Q: The target is the DUF1573 domain-containing protein from Alistipes indistinctus.

Target sequence: MKRLSLILLLLFAAWGGLRAQPALTLLQKGYDLGSIPEDGGTVSRVYTFRNSGNAPLVVVRAETSCTCTKADISKKPVMPGQEGTVTVTYNPRRQHGAFNKAISIYTNVPGARYVVTLRGEVTVR

Starting nanobody, numbered sequentially along the chain: DVQLVESGGGLVQPGGSLRLSCAASESISGILLLAWYRQGPGEQRELVAVINPEGYASYADSVKGRFTISRDNAKNMVYLLMSNLRPEDTAVYYCNRLFAEPWGQGTQVTVSS

Folding the sequences together gives this model.
């Protein structure tokens, strides 16, 4: 009886994991650009994520806190076990001092918001 | 509830082609993800292809380069063009929205060896 109950529990747990649920796992959560010059042009970094769920994952939008930061998202749905990207571009022109920009990533995962960061310091000349 | 009805299955020889159709009872233009699934004999249902409203699609590795999903939002249709079919593609094919129930009847595809 205990062995049969244990088998049923294991099967139940496995079946519970079969519900169609996308999930986003960030492979890069942040970048530190160090010191960058104000007049050095834009800097881009790629944040890779994996669909760690069992259903297709879609990045619907990415939001930035200022016009100095632009986010470009993968347009294709990301299949289970596959990867997608968000490319963040920072423009240091007319900026100065330390910065820490957050990029909010919104997906078809219910109730979840994912955040990546880009930090550094802009040196004026 | 959006009803999705599959059609276009049949018997085909290895290397052949088929186009599956999926007719929706309501507008699909607002549906974020539409997908084709398949279930082979004694197997679990698996995702084959998925498409968003803008026409960007992704595929299971087993069908990449051979299958093409498309959607016509104006006609409320989803399609699956299958090329270079193999015996292992034999399955009942289903069209559905992501996370949706119930499933339709499906359409049988049989690739005879």
């Amino acid at each position: 009886m205990k062995r049969l109950s244990l088998i049923l529990l294991l099967l139940f747990a496995a079946w519970g994991g079969l519900r169609a649920q996308p999930a986003l796992t960030l492979l890069q959560k942040g970048y530190d650009l160090g010191s960058i010059p104000e007049d050095g042009g834009t800097v881009s970094r790629v944040y890779t994520f994996r669909n760690s769920g069992n259903a297709p994952l879609v990045v619907v939008r990415a939001e930035t806190s200022c016009t100095c930061t632009k986010a470009d998202i993968s347009k294709k749905p990301v299949m289970p076990g596959q990867e997608g990207t968000v490319t963040v571009t920072y423009n240091p022109r007319r900026q100065h001092g330390a910065f820490n920009k957050a990029i909010s990533i919104y997906t078809n995962v219910p109730g979840a918001r994912y955040v990546v960061t880009l930090r550094g310091e802009v040196t004026v000349r | 509830d959006v009803q999705l009805v599959e059609s276009g299955g049949g018997l085909v020889q290895p290397g052949g082609s088929l186009r599956l159709s999926c007719a929706a009872s309501e507008s699909i233009s607002g549906i974020l993800l539409l997908a084709w699934y398949r279930q082979g004999p004694g197997e679990q249902r698996e995702l084959v292809a998925v498409i968003n409203p803008e026409g960007y699609a992704s595929y299971a590795d087993s069908v990449k380069g051979r299958f093409t999903i498309s959607r016509d939002n104006a006609k409320n249709m989803v399609y699956l063009l299958m090329s270079n079919l193999r015996p292992e593609d034999t399955a009942v094919y289903y069209c559905n929205r992501l996370f949706a129930e119930p499933w339709g009847q499906g359409t049988q595809v049989t690739v005879s060896s």

A: All structures and binding outcomes here are computed, and none is measured.

Q: Can I order the binder with Leu32 to Phe, Ala57 to Val and Leu98 to Gln without losing predicted binding?

A: Yes, predicted binding holds steady, and the start remains the reference. Phe32 rests on target Val58, Val57 makes a backbone hydrogen bond to target Lys76, and Gln98 trades target Pro56 for a hydrogen bond to Asn108. Binder Leu33 loses target Pro77, so gains and losses may cancel.

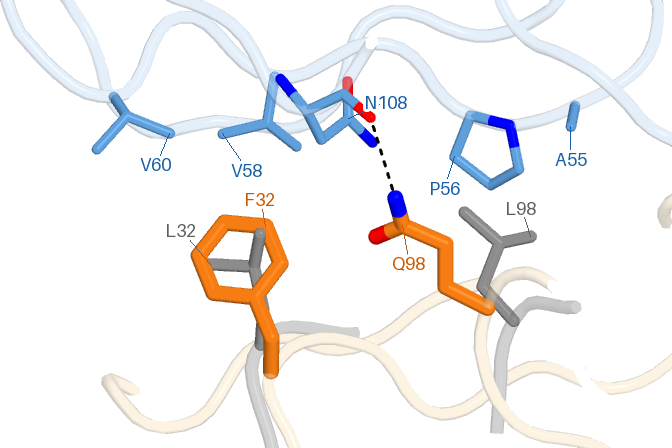
Leu98 to Gln and Leu32 to Phe near target Pro56, Val58 and Asn108, with old side chains gray, new ones orange and target residues blue. Here and below, any dashes link polar atoms that lie close in one sampled model; the text counts only contacts that most of the models share.

Q: Is Leu98 to Val with Phe99 to Gly, both in CDR3, worth synthesizing if my goal is higher predicted affinity?

A: Yes, it is predicted to bind better and becomes the reference. Val98 keeps target Pro56, Gly99 gives up the ring's packing on target Ala20 and Ala55, and binder Leu32 gains target Val58. Less bulk may let the binder settle more comfortably.

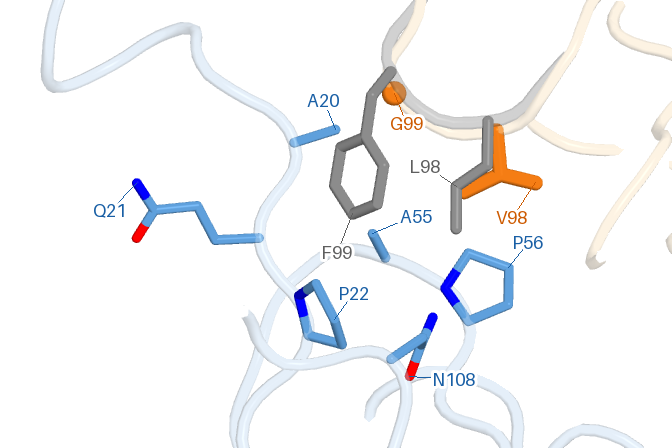
Phe99 to Gly and Leu98 to Val near target Ala20, Ala55 and Pro56.

Q: Is the binder worse after Val50 to Ser, Tyr56 to Arg and Tyr59 to Trp in CDR2?

A: Yes, predicted binding is far worse, with no reliable placement. In the reference, Val50 covers target Pro56 and Pro77, and Tyr56 lies against target Lys75 and Lys76. Serine offers less nonpolar surface, and arginine may repel those lysines.

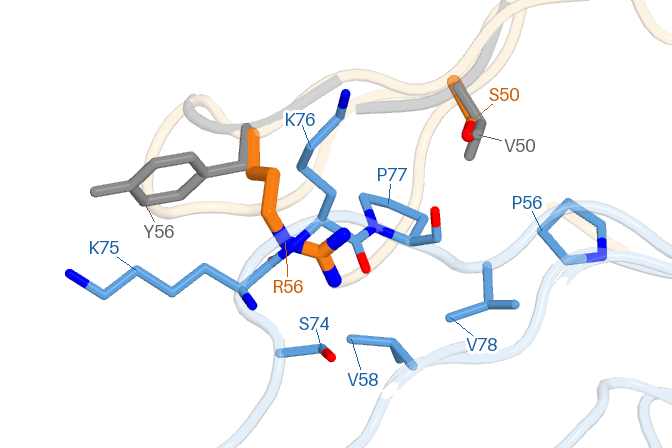
Tyr56 to Arg and Val50 to Ser, overlaid on the reference pose near target Pro56, Lys75, Lys76 and Pro77.

Q: Can I safely order Asn52 to Thr, Pro53 to Asn and Glu101 to Gly?

A: Yes, binding is expected to improve, and this becomes the reference. Position 52 exchanges a hydrogen bond to the target's Lys75 backbone for packing on Pro77, while binder Glu54 gains a salt bridge to that lysine. Both may help, though some packing by binder Leu32 and Leu33 goes. Positions 53 and 101 make no lasting contact before or after.

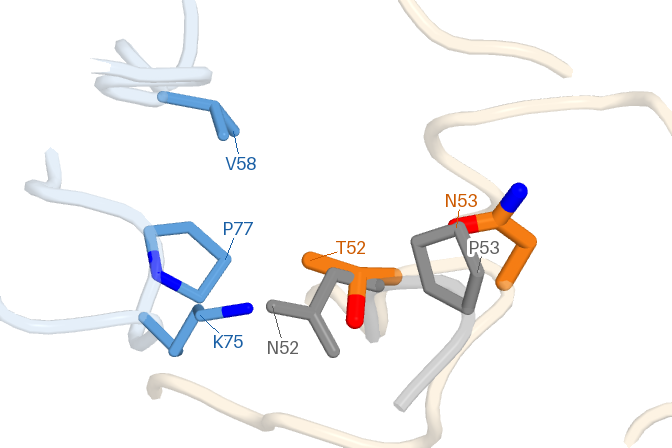
Asn52 to Thr and Pro53 to Asn near target Lys75 and Pro77.

Q: Is Val50 to Asp, Tyr56 to Met and Ala57 to Leu worth making?

A: No, it is predicted to bind far worse, and no convincing complex emerges. Aspartate would put a charge where valine meets target Pro56 and Pro77, which is costly if buried. The tyrosine ring also disappears from beside the target lysines.

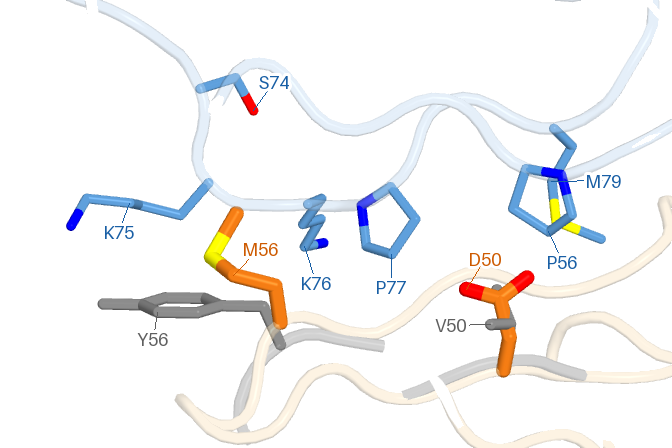
Tyr56 to Met and Val50 to Asp, overlaid on the reference pose near target Pro56, Lys75 and Pro77.

Q: Does Thr52 to Phe, Tyr56 to Phe and Val98 to Leu make a worse binder?

A: Yes, far worse in prediction, with its position unresolved. The starting design accommodates Leu98, so suspicion falls on CDR2: Phe52 may be too large for threonine's place against target Pro77, and Phe56 lacks tyrosine's hydroxyl.

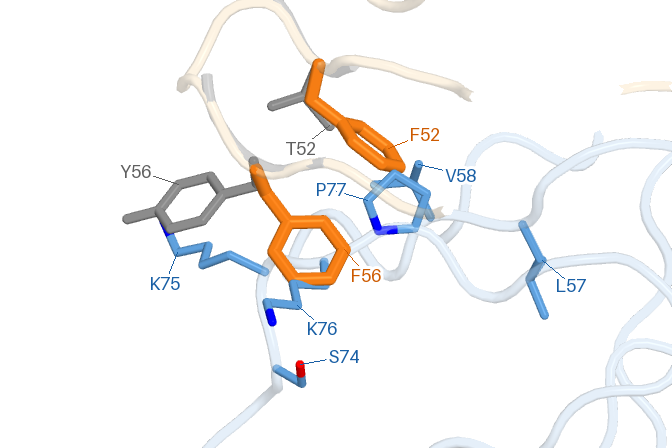
Thr52 to Phe and Tyr56 to Phe, overlaid on the reference pose near target Lys75 and Pro77.

Q: Can I order Leu33 to Phe, Ser58 to Pro and Tyr59 to Leu without worry?

A: No, computed binding drops sharply. Pro58 still touches target Pro77 and Met79 but cannot donate serine's hydrogen bond to the Pro77 backbone. Phe33, in CDR1, keeps target Val58 but loses Pro77, and Leu59 stays peripheral.

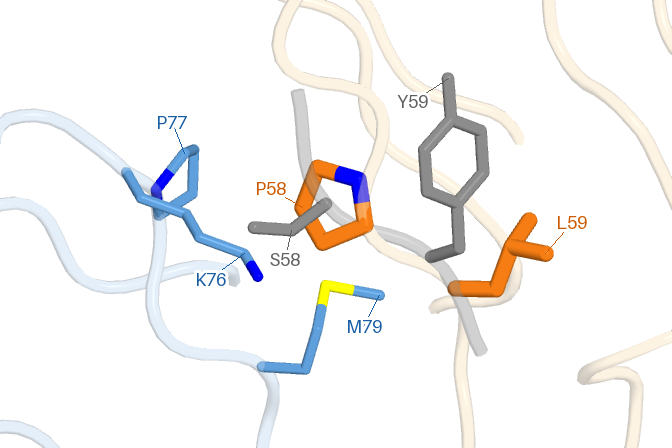
Ser58 to Pro and Tyr59 to Leu near target Pro77 and Met79.

Q: Would Ser58 to Phe with Gly99 to Pro be worth synthesizing?

A: No, predicted binding is much weaker. Phe58 keeps target Met79 but loses both the bond and the packing with Pro77. Pro99 reaches target Gln21, Pro22 and Pro110, which glycine does not, apparently without compensating.

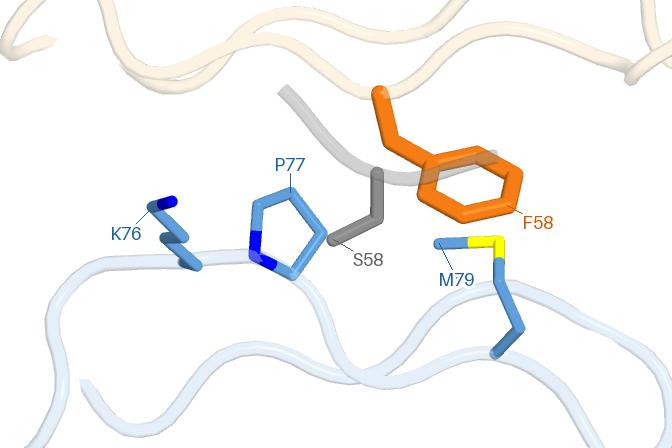
Ser58 to Phe near target Pro77 and Met79.

Q: Is the binder worse with Leu33 to Arg, Ser58 to Asp and Gly99 to Lys?

A: Yes, it is expected to be far worse, and finds no dependable fit. Charges replace Leu33, against target Val58 and Pro77, and Ser58, whose backbone oxygen partner would get no hydrogen bond from a charged aspartate.

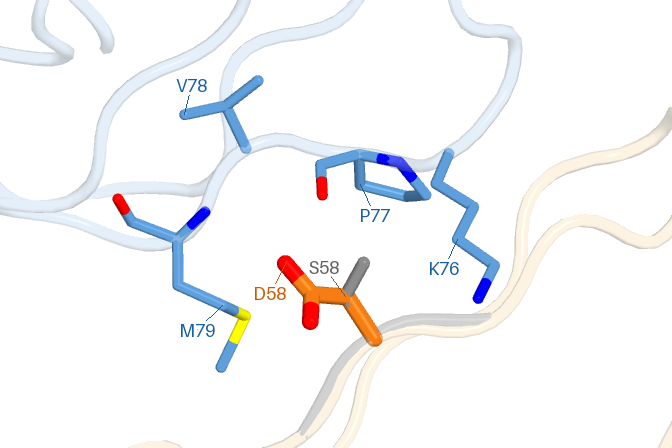
Ser58 to Asp, overlaid on the reference pose near target Pro77 and Met79.

Q: Can I order Ala57 to Ile and Gly99 to Asn without losing predicted binding?

A: Yes, binding is expected to hold steady, so the reference stands. Ile57, like alanine, only grazes the target. Asn99 picks up target Pro22 while binder Tyr56 loses target Lys76, perhaps an even trade.

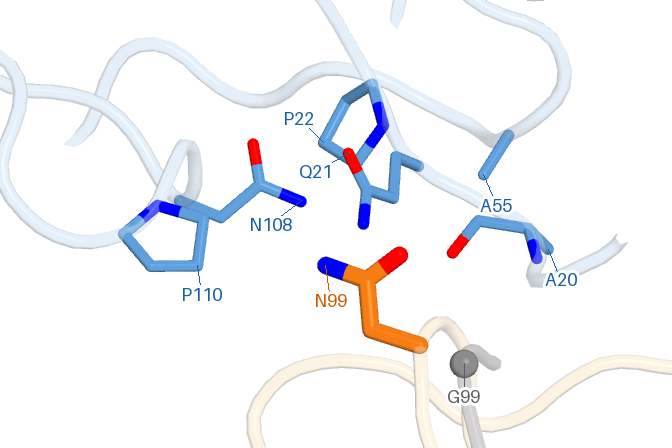
Gly99 to Asn near target Ala20 and Pro22.

Q: Is Ser29 to Ala, Tyr59 to Ile and Gly99 to Met worth making?

A: Yes, predicted binding improves, making this the reference. Where glycine only brushes target Ala20, the flexible, nonpolar Met99 lies against Pro22 and Pro110. That is the likeliest gain, since position 29 makes no lasting contact and 59 still only skims target Met79. Binder Tyr56 loses target Lys76.

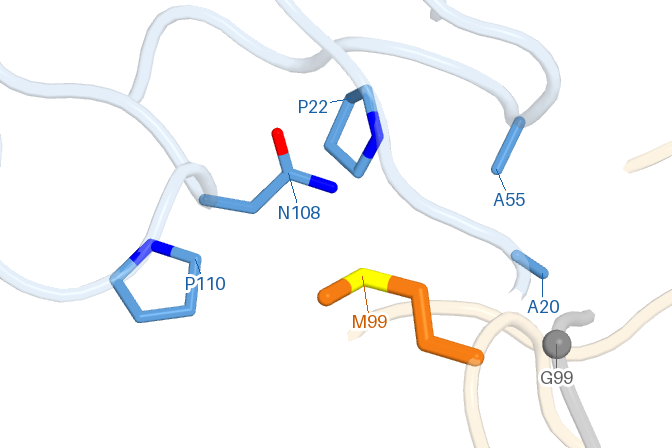
Gly99 to Met near target Pro22 and Pro110.

Q: Do Glu54 to Asp, Ala57 to Arg and Val98 to Lys leave a worse binder?

A: Yes, modelled binding falls steeply. The shorter Asp54 loses the salt bridge to target Lys75, while Arg57 stays marginal. Lys98 leaves target Pro56, and binder Met99 shifts there, abandoning target Pro22 and Pro110.

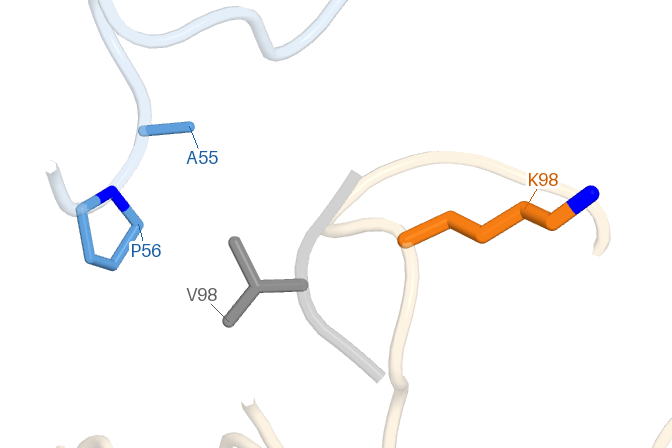
Val98 to Lys near target Ala55 and Pro56.

Q: Can I safely order Leu32 to Trp, Glu54 to Leu and Ser58 to Tyr?

A: No, binding is predicted to drop. Trp32 gains packing on target Val60, but Leu54 cannot pair with target Lys75. Tyr58 stays against target Pro77 and Met79 without serine's hydrogen bond.

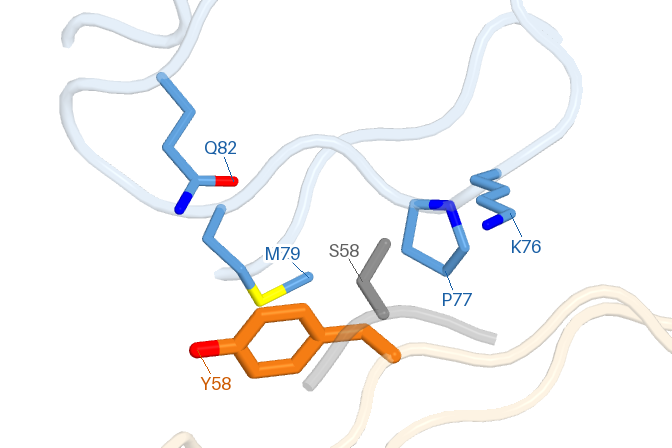
Ser58 to Tyr near target Pro77 and Met79.

Q: Is Thr52 to Leu, Tyr56 to Asp and Ala57 to Val worth synthesizing?

A: No, it is predicted to bind worse. Leu52 moves from target Pro77 to Val58 and Lys75. Asp56 touches target Lys75 and Lys76 without a salt bridge, and binder Val57 and Ser58 add hydrogen bonds to Lys76. These gains may not repay the lost ring and proline contact.

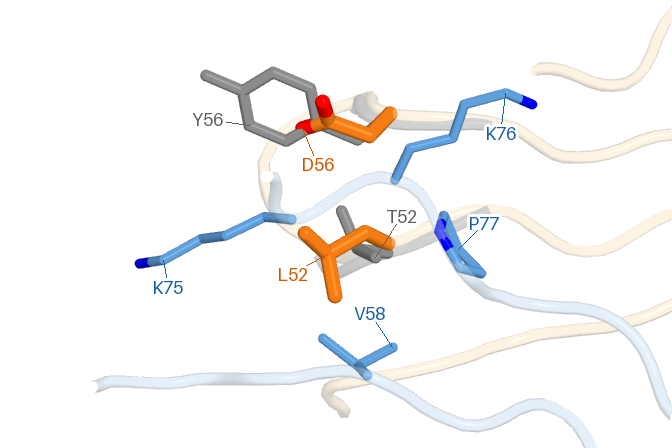
Tyr56 to Asp and Thr52 to Leu near target Val58, Lys75, Lys76 and Pro77.

Q: Is the binder worse after Thr52 to Glu, Tyr56 to Glu and Val98 to Tyr?

A: Yes, far worse by prediction, with no trustworthy arrangement. Despite the nearby target lysines, glutamates may be poor substitutes for side chains resting on Pro77 and Lys75. Tyr98 may also crowd valine's spot on target Pro56.

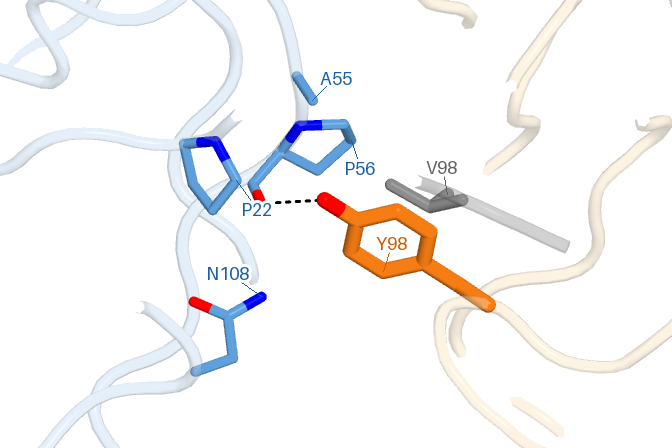
Val98 to Tyr near target Ala55 and Pro56.

Q: Can I order Glu54 to Tyr, Ser58 to Phe and Ile59 to Met without worry?

A: No, a large loss of binding is expected. Tyr54 trades the target Lys75 salt bridge for packing and a bond to its backbone. Phe58 again loses target Pro77, Met59 loses its light contact, and the binder's framework Leu47 comes off target Pro56 and Met79.

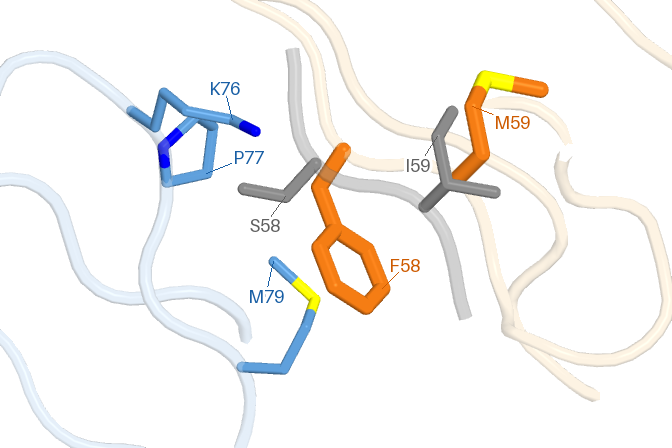
Ser58 to Phe and Ile59 to Met near target Pro77 and Met79.

Q: Would Thr52 to Phe, Ser58 to Leu and Val98 to Ala be worth making?

A: No, its modelled binding is far worse, with no settled orientation. Two larger side chains may crowd target Pro77, leucine lacks serine's hydroxyl, and alanine offers target Pro56 less surface.

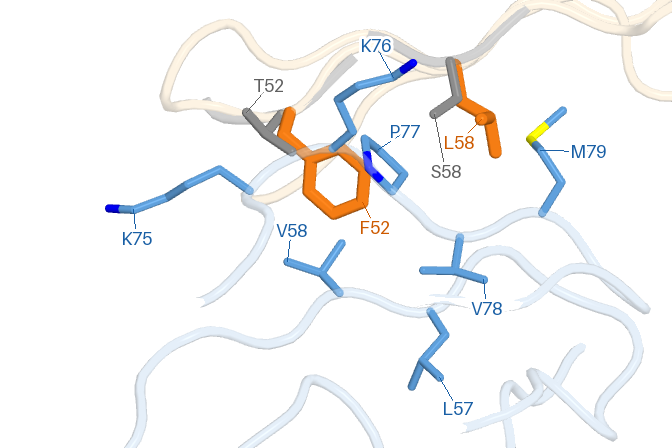
Ser58 to Leu and Thr52 to Phe, overlaid on the reference pose near target Pro77 and Met79.

Q: Is the binder worse with Leu33 to Ser, Ser58 to Asn and Val98 to Ala?

A: Yes, predicted binding is weaker. Asn58 preserves the backbone bond to target Pro77, and Ala98 still meets target Pro56. Ser33 loses leucine's packing on target Val58 and Pro77, a plausible cause.

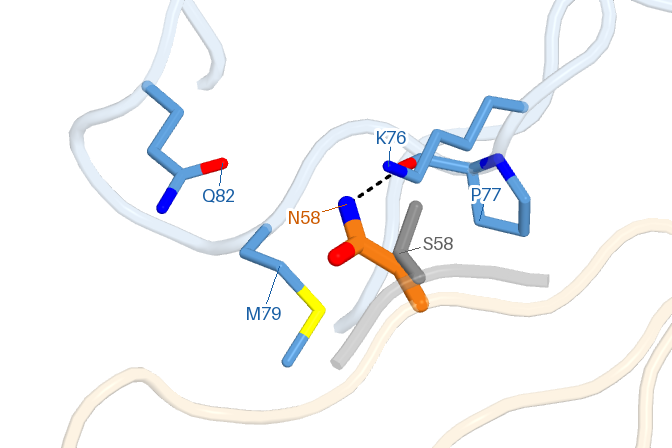
Ser58 to Asn near target Lys76, Pro77 and Met79.

Q: Which design is best overall?

A: The one carrying Ala29, Thr52, Asn53, Ile59, Val98, Met99 and Gly101, predicted to bind far better than the start: DVQLVESGGGLVQPGGSLRLSCAASESIAGILLLAWYRQGPGEQRELVAVITNEGYASIADSVKGRFTISRDNAKNMVYLLMSNLRPEDTAVYYCNRVMAGPWGQGTQVTVSS

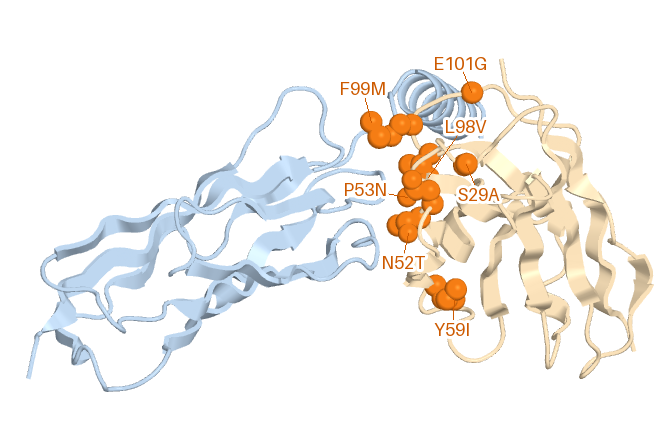
The final complex, with the target pale blue, the binder pale orange and changed side chains as orange spheres.

Q: What does this target want from a binder?

A: The predictions favor modest nonpolar side chains over its proline-rich surface: binder Leu33 on target Val58 and Pro77, Leu47 on Pro56 and Met79, Val50 on Pro56 and Pro77, and Val98 on Pro56. Flexible Met99 extends this to target Pro22 and Pro110.

In CDR2 they favor compact Thr52 against target Pro77, Ser58 donating a hydrogen bond to that proline's backbone, and Glu54 and Tyr56 meeting target Lys75. They disfavor bulk at binder positions 52 and 58, charge at 33, 50 or 98, and giving up Glu54 or Tyr56. Because the changes come in groups, each single-position preference remains an inference.